# A nanobody against a Spirosoma DUF2442 protein

The nanobody covers a patch of a DUF2442 domain-containing protein from an unclassified Spirosoma, where hydrophobic strand residues lie beside an acidic loop and the tail of the chain. All structures and binding changes here are computed predictions, and none has been observed experimentally.

Target: MAALPTFKGVFFQADQVGFELSDGRTILIPLSWSKPLAAATPKQRTSFEITELNVFWDELDEIIGVENLLYGRHLFL

Starting nanobody: QVQLVESGGGLVQAGGSLRLSCAASGFTSSIRMTAWYRQAPGKEREWVAAIFSRKGTKKYADSVKGRFTISRDNAKNTVYLQMNSLKPEDTAVYYCYVLAGGSYWGQGTQVTVSA

This is the structural model for those sequences.
């Protein structure tokens, strides 16, 4: 079974959040898919911590996993 | 030294209840999030529930919503998973996961639900 890609970067543009992965993919999702991110200030959105398989927003109690992005598992709801 | 100690697993009949505990000690970084995962024989490990430290936000997998409750006792540095209305499909090894400056996993506790 192939290893999961890891997070390399996170960025925001317009009403989207983008995720750069170790396998070269960039995945964009609407901010509206995360109520905490959609309601956050720009400072709050950019205050994140990247682990290998997760991006964590401590102030927002939000976490997005690479499996959430690729397969819809561990959803935000 | 960092320790995660799970307890509360066991054998229970369908419809019964169990309460799992994950006691955390020795962490030098603040615990940011604690979660429960489970893995049944022949299946992939799956996320069950999570509790975040800052605001106390709780999240649940659809398969356990309404039956399981995650909670935290800050004085004891312990997170609980109250499992009610247990089904044979809930049979698995349950693992505690902690995010605190790094990722930490417990050793697992067996939950067996008999018909």
């Amino acid at each position: 079974m192939a290893a999961l890609p890891t997070f390399k970067g996170v960025f925001f543009q317009a009403d989207q959040v983008g995720f750069e992965l170790s396998d070269g993919r960039t995945i964009l999702i609407p901010l509206s898919w995360s109520k905490p991110l959609a309601a956050a200030t720009p400072k709050q959105r950019t205050s994140f911590e990247i682990t290998e398989l997760n991006v964590f927003w401590d102030e927002l109690d939000e976490i997005i996993g690479v499996e959430n992005l690729l397969y819809g598992r561990h959803l935000f709801l | 030294q960092v320790q995660l100690v799970e307890s509360g697993g066991g054998l229970v009949q369908a419809g019964g209840s169990l309460r799992l505990s994950c006691a955390a000690s020795g962490f030098t970084s603040s615990i940011r999030m604690t979660a429960w995962y489970r893995q049944a024989p022949g299946k992939e490990r799956e996320w069950v529930a999570a509790i975040f430290s800052r605001k106390g936000t709780k999240k649940y997998a659809d398969s356990v919503k309404g039956r399981f409750t995650i909670s935290r006792d800050n004085a004891k540095n312990t997170v609980y998973l109250q499992m009610n209305s247990l089904k044979p499909e809930d049979t698995a090894v349950y693992y505690c996961y902690v995010l605190a400056g790094g990722s930490y996993w417990g050793q697992g506790t067996q939950v067996t639900v008999s018909a």

Numbering runs sequentially along each chain and follows no antibody scheme. At the start, the binder's Arg32 (CDR1), Phe52 (CDR2) and Leu99 (CDR3) surround target Phe56, while CDR2 runs along the target's acidic stretch from Asp58 to Glu62. Every swap is made in the binder, and each step is compared with the template, the best design so far.

Step 1. Swapping phenylalanine 52 to tryptophan and lysine 55 to aspartate is expected to hurt. In the template, Phe52 rests against target Phe56, Asp61, Glu62 and Ile63, and Lys55 hydrogen-bonds to target Glu59 and Asp61. The variant has no reliable pose. The larger ring may not fit, or the new acid may repel the loop, but the two effects cannot be separated.

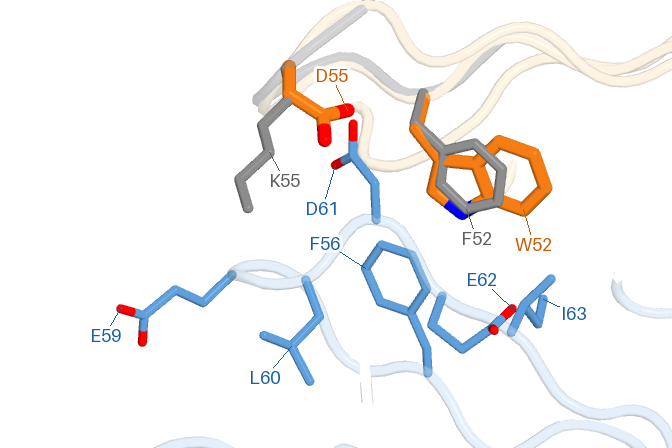
Phe52 to Trp and Lys55 to Asp, laid onto the template's pose near target Phe56 and Glu59 to Ile63, with old side chains gray, new ones orange and target residues blue. The close-ups each come from a single predicted structure, whose polar contacts are dashed; only those that persist from model to model count as bonds in the text.

Step 2. With phenylalanine 52 to glutamate, predicted affinity falls. Again the binder cannot be placed with confidence. The swap probably removes hydrophobic cover from target Phe56 and Ile63 while putting a negative charge beside Asp61 and Glu62.

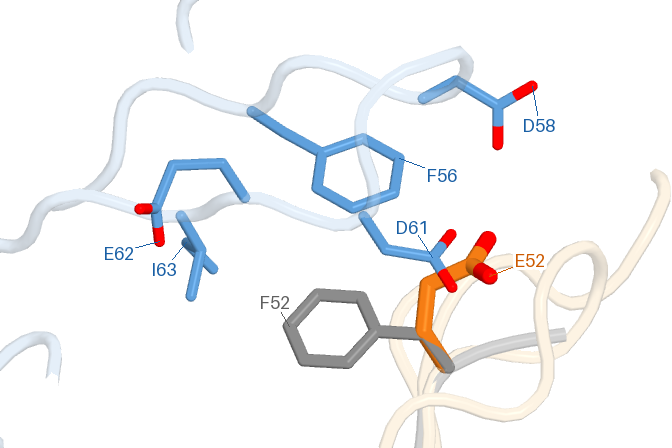
Phe52 to Glu, laid onto the template's pose near target Phe56, Asp61, Glu62 and Ile63.

Step 3. Arginine 32 to tyrosine leaves predicted affinity about the same, and the template stays. Arginine forms salt bridges with target Glu49 and Asp58, whereas tyrosine offers a hydrogen bond to Glu49. Both lie against target Phe56, so the salt bridges appear replaceable.

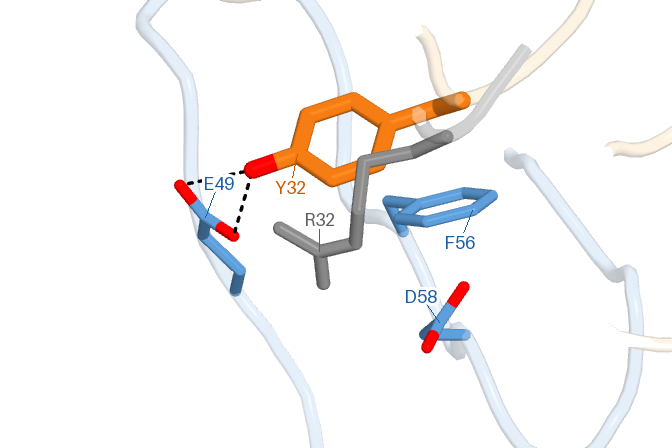
Arg32 to Tyr beside target Glu49, Phe56 and Asp58.

Step 4. Leucine 99 to phenylalanine is computed to be favorable and enters the template. Leucine contacts only target Phe56, but the ring also reaches Thr51 and Ile63. It likely covers more of this largely nonpolar surface.

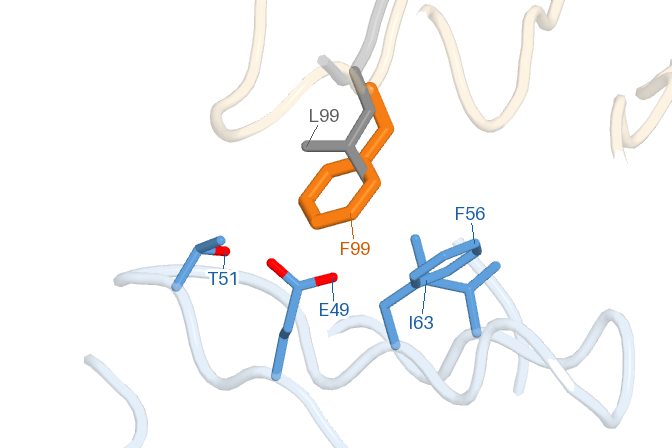
Leu99 to Phe beside target Thr51, Phe56 and Ile63.

Step 5. Predicted affinity decreases with arginine 32 to leucine. Arginine touches target Phe56 and pairs with Asp58, while the leucine variant yields no dependable pose. Since tyrosine is tolerated, lost charge alone is an unlikely cause. Leucine may be too short or too nonpolar for this acid-lined spot.

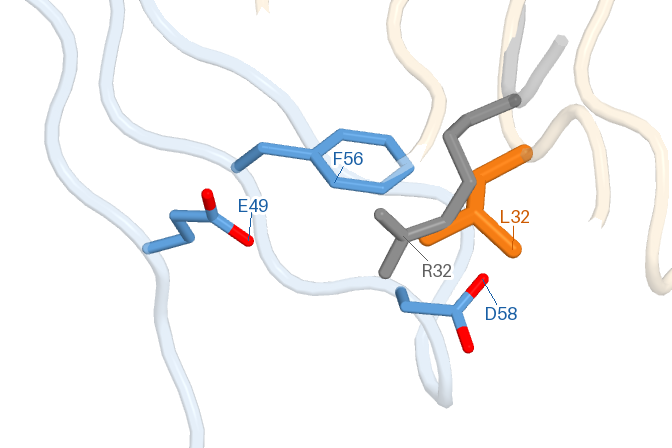
Arg32 to Leu near target Glu49, Phe56 and Asp58.

Step 6. Together, threonine 57 to serine and phenylalanine 99 to leucine are expected to hurt. Serine, in CDR2, keeps threonine's hydrogen bonds and packing with target Asp61. Leucine holds target Phe56 and Ile63 but loses Thr51. This reverses step 4, making position 99 the likelier cause.

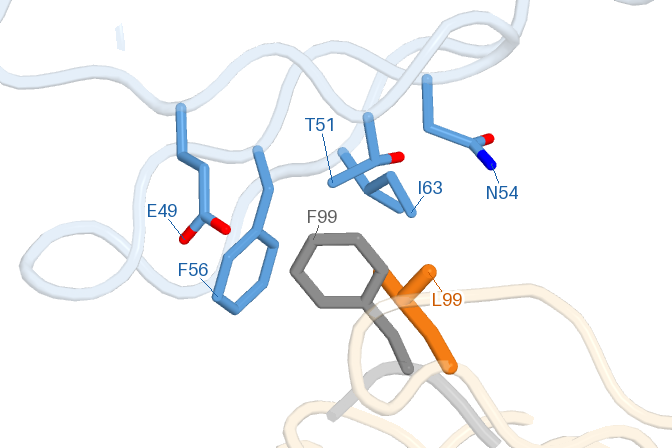
Phe99 to Leu beside target Thr51, Phe56 and Ile63.

Step 7. Alanine 35 to phenylalanine, in CDR1, makes little predicted difference and is not kept. Alanine has no stable target contact, whereas the ring meets target Asn54 and Ile63 and the binder shifts. New contacts include a hydrogen bond from binder Tyr37 to target Asn54, but binder Trp47 leaves target Phe76 and Lys55 loses its backbone bond to target Asp61. Gains and losses seem to cancel.

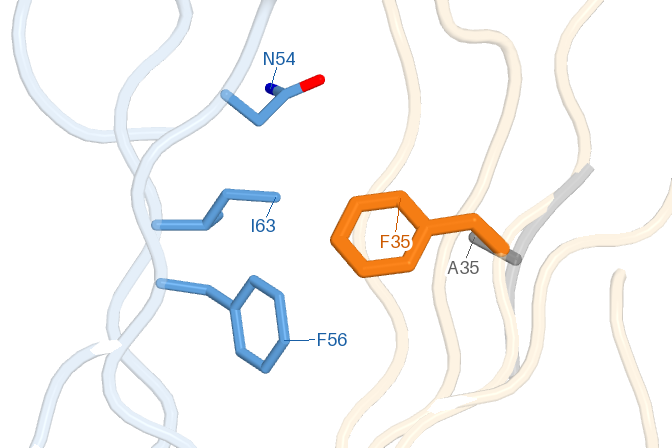
Ala35 to Phe near target Asn54, Phe56 and Ile63, with the old binder laid onto the new pose.

Step 8. Combining arginine 32 to tyrosine with glycine 56 to glutamate is computed to be unfavorable. No trustworthy pose emerges. Binder Gly56, in CDR2, only grazes target Asp61, so glutamate there could bring like charges together. Tyr32 was neutral on the earlier template, which casts suspicion on the glutamate, though it is not tested alone.

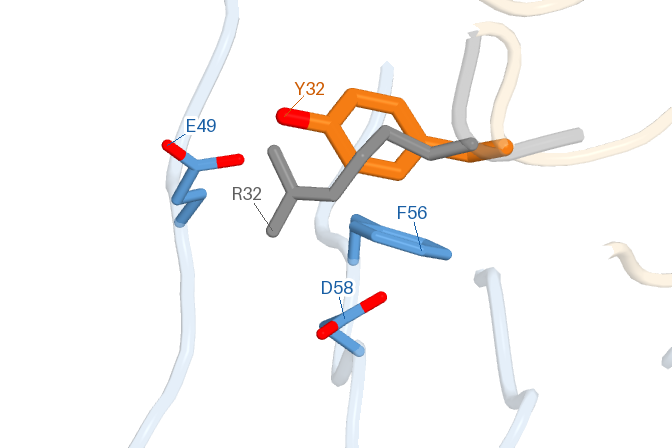
Arg32 to Tyr near target Glu49, Phe56 and Asp58.

Step 9. Predicted affinity rises sharply with arginine 54 to lysine and lysine 55 to arginine, and both join the template. Binder Lys54 keeps the salt bridge to target Asp58 but packs less against the loop. Arg55 hydrogen-bonds to the backbone of both target Asp58 and Glu59, where lysine bonded to Glu59 but not Asp58, and a salt bridge to Asp61 replaces a backbone bond. Elsewhere, binder Tyr37 and Tyr97 gain target Leu77, and Phe99 gains target Asn54. Arginine's several hydrogen-bond donors plausibly suit this loop, but the credit belongs to the pair.

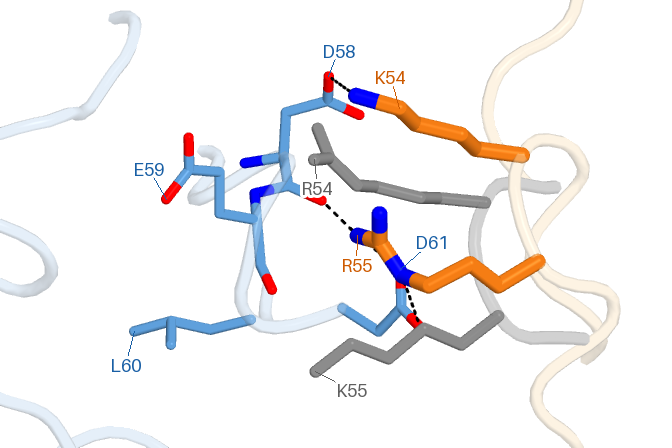
Arg54 to Lys and Lys55 to Arg along target Asp58 to Asp61.

Step 10. Threonine 57 to glutamine with tyrosine 97 to lysine is expected to hurt badly. Glutamine still hydrogen-bonds to target Asp61, now at its backbone. Lys97, in CDR3, gives up tyrosine's contact with target Leu77, which binder Tyr37 also loses and Trp47 picks up. Binder Phe52 parts from target Phe56, and Lys54 from target Asp58. A charge probably suits Leu77 poorly, although either swap could be responsible.

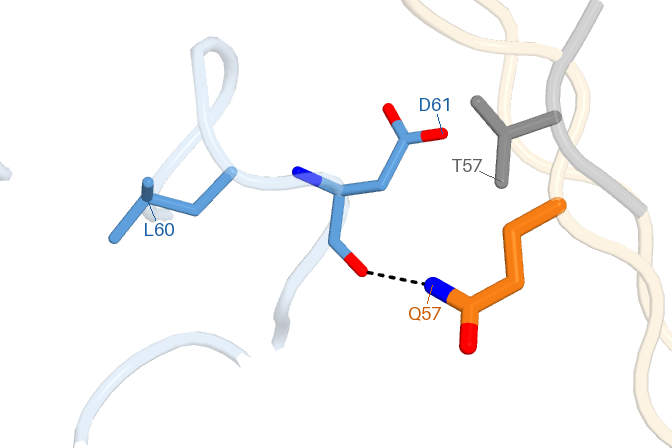
Thr57 to Gln beside target Leu60 and Asp61.

Step 11. Phenylalanine 52 to asparagine brings a large decrease in predicted affinity. The template's ring touches target Phe56, Asp61, Ile63 and Phe76, and the variant has no credible pose. Asparagine is uncharged, which suggests that losing the ring is damaging even without charge repulsion.

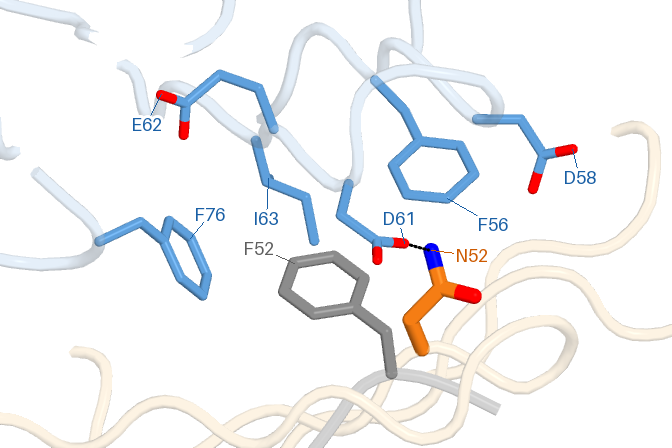
Phe52 to Asn near target Phe56, Asp61, Ile63 and Phe76.

Step 12. Predicted affinity falls steeply with threonine 57 to alanine and phenylalanine 99 to alanine. Ala57 still touches target Asp61 but loses the hydrogen bond. Ala99 retains target Phe56 and drops Thr51, Asn54 and Ile63. The binder shifts, separating its Phe52 from target Phe56 and breaking the salt bridge from its Lys54 to target Asp58. Both truncations may contribute.

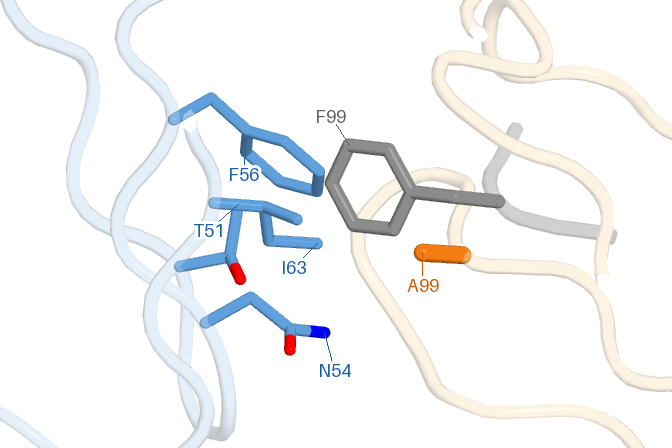
Phe99 to Ala near target Thr51, Asn54, Phe56 and Ile63.

Step 13. Arginine 32 to lysine is expected to help, and the template takes it up. Lysine stays against target Phe56 but lacks arginine's salt bridges to Glu49 and Asp58. The contacts do not explain the gain.

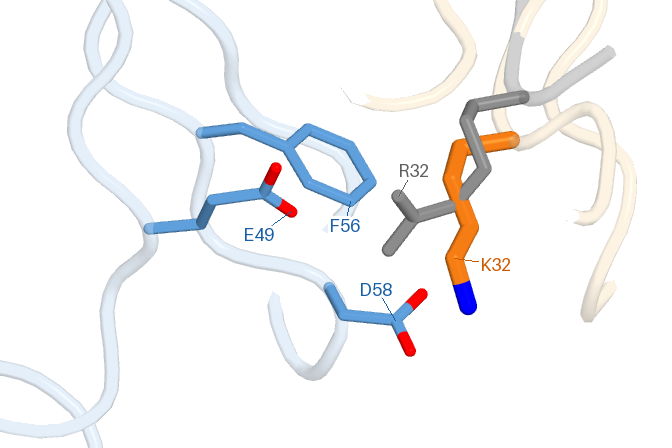
Arg32 to Lys beside target Glu49, Phe56 and Asp58.

Step 14. The pairing of phenylalanine 99 to serine and glycine 101 to arginine is computed to be strongly unfavorable. Serine only brushes the target's Asn54, Phe56 and Ile63, which the ring covered along with Glu49 and Thr51. Arg101, in CDR3, adds a backbone hydrogen bond to target Thr51, which glycine scarcely touched. Binder Lys32 gains salt bridges, but Phe52 loses target Phe56 and Phe76. The new polar contacts apparently cannot replace the lost packing, though neither swap is isolated.

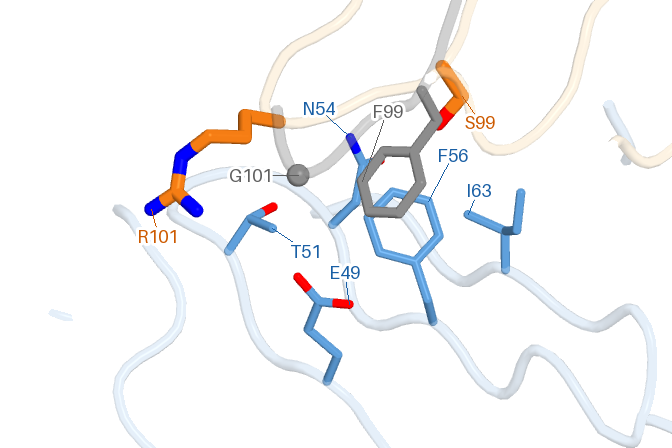
Phe99 to Ser and Gly101 to Arg near target Glu49, Thr51, Asn54, Phe56 and Ile63.

Step 15. With serine 103 to threonine, in CDR3, predicted affinity decreases. Serine makes glancing contact with target Asn54, and threonine makes no lasting contact. So small a difference leaves the result unexplained.

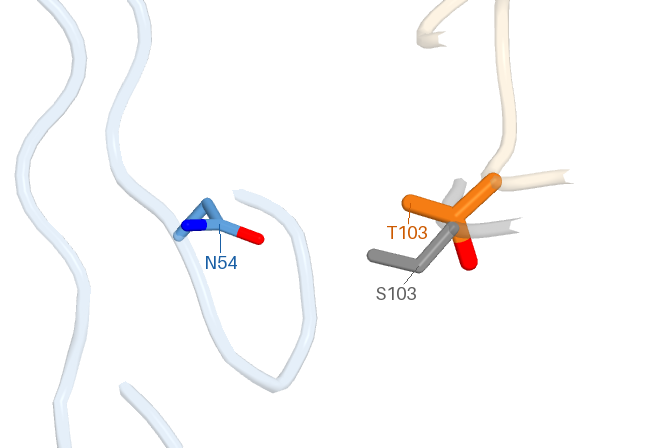
Ser103 to Thr near target Asn54.

Step 16. Lysine 59 to glutamate, in CDR2, is expected to hurt greatly. Lysine lies against target Phe76, which glutamate hardly reaches, and binder Ala50 and Phe52 lose Phe76 too. Binder Arg55 drops its bond to the backbone of target Asp58, though a few other contacts form on the loop. Both poorer packing and added negative charge near an acidic surface could matter.

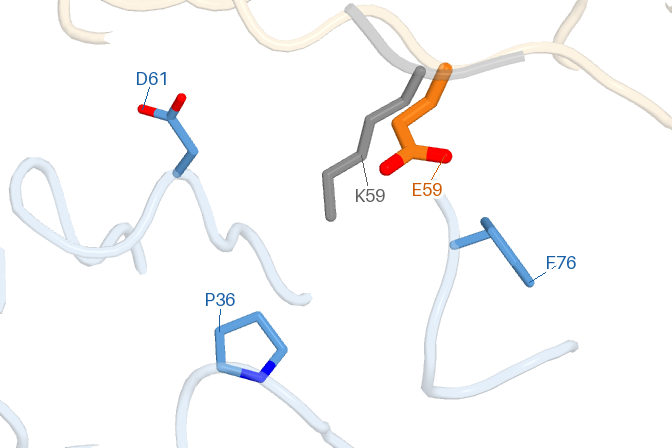
Lys59 to Glu near target Pro36, Asp61 and Phe76.

Step 17. Predicted affinity falls a long way with phenylalanine 52 to alanine. The ring spans target Phe56, Asp61, Glu62, Ile63 and Phe76, while alanine keeps only Asp61. The binder moves and makes some new contacts, but its Met33 and Tyr37 leave target Leu77 and its Trp47 leaves Phe76. The ring seems to hold the surrounding interface in place.

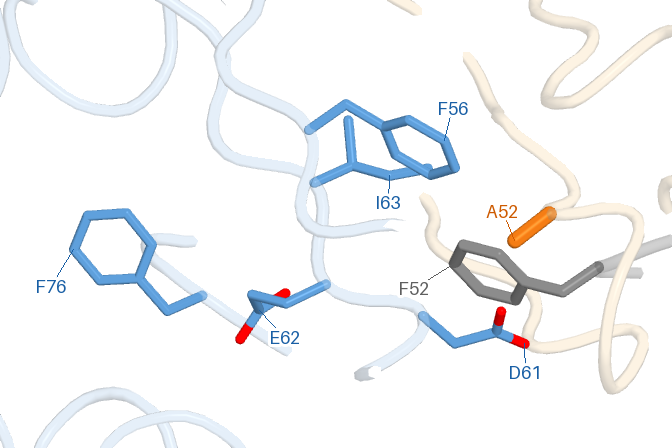
Phe52 to Ala near target Phe56, Asp61, Glu62, Ile63 and Phe76.

The best design is the template from step 13, carrying Lys32, Lys54, Arg55 and Phe99. Its modelled interface is confident, and its predicted affinity is far above that of the start.

Final nanobody: QVQLVESGGGLVQAGGSLRLSCAASGFTSSIKMTAWYRQAPGKEREWVAAIFSKRGTKKYADSVKGRFTISRDNAKNTVYLQMNSLKPEDTAVYYCYVFAGGSYWGQGTQVTVSA

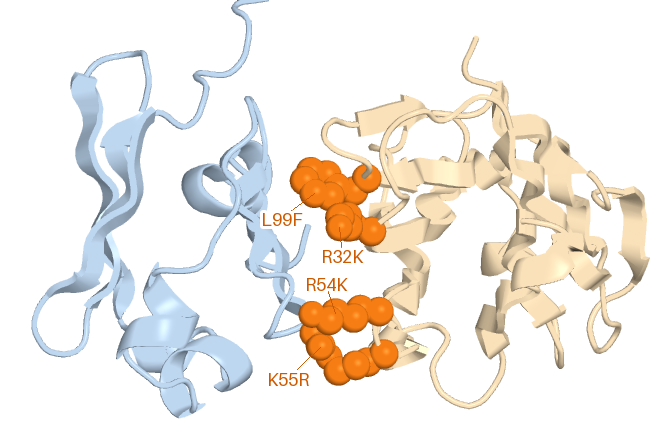
The final complex, with the target pale blue, the binder pale orange and side chains that differ from the start as orange spheres.

Against this target, the predictions favor phenylalanine at binder positions 52 and 99, covering target Phe56 and Ile63 together. Along the acidic loop they favor the binder pair Lys54 and Arg55, which in the final model both form salt bridges with target Glu59, with Thr57 hydrogen-bonding to target Asp61. Lysine is the best residue tried at binder position 32. On the target's tail, Phe76 is covered by binder Trp47, Ala50, Phe52 and Lys59, and Leu77 by Met33, Tyr37 and Tyr97. The predictions disfavor smaller or polar side chains at binder positions 52 and 99, leucine at 32 and threonine at 103. They also argue against acids in CDR2, since every variant that adds one is computed to bind less well.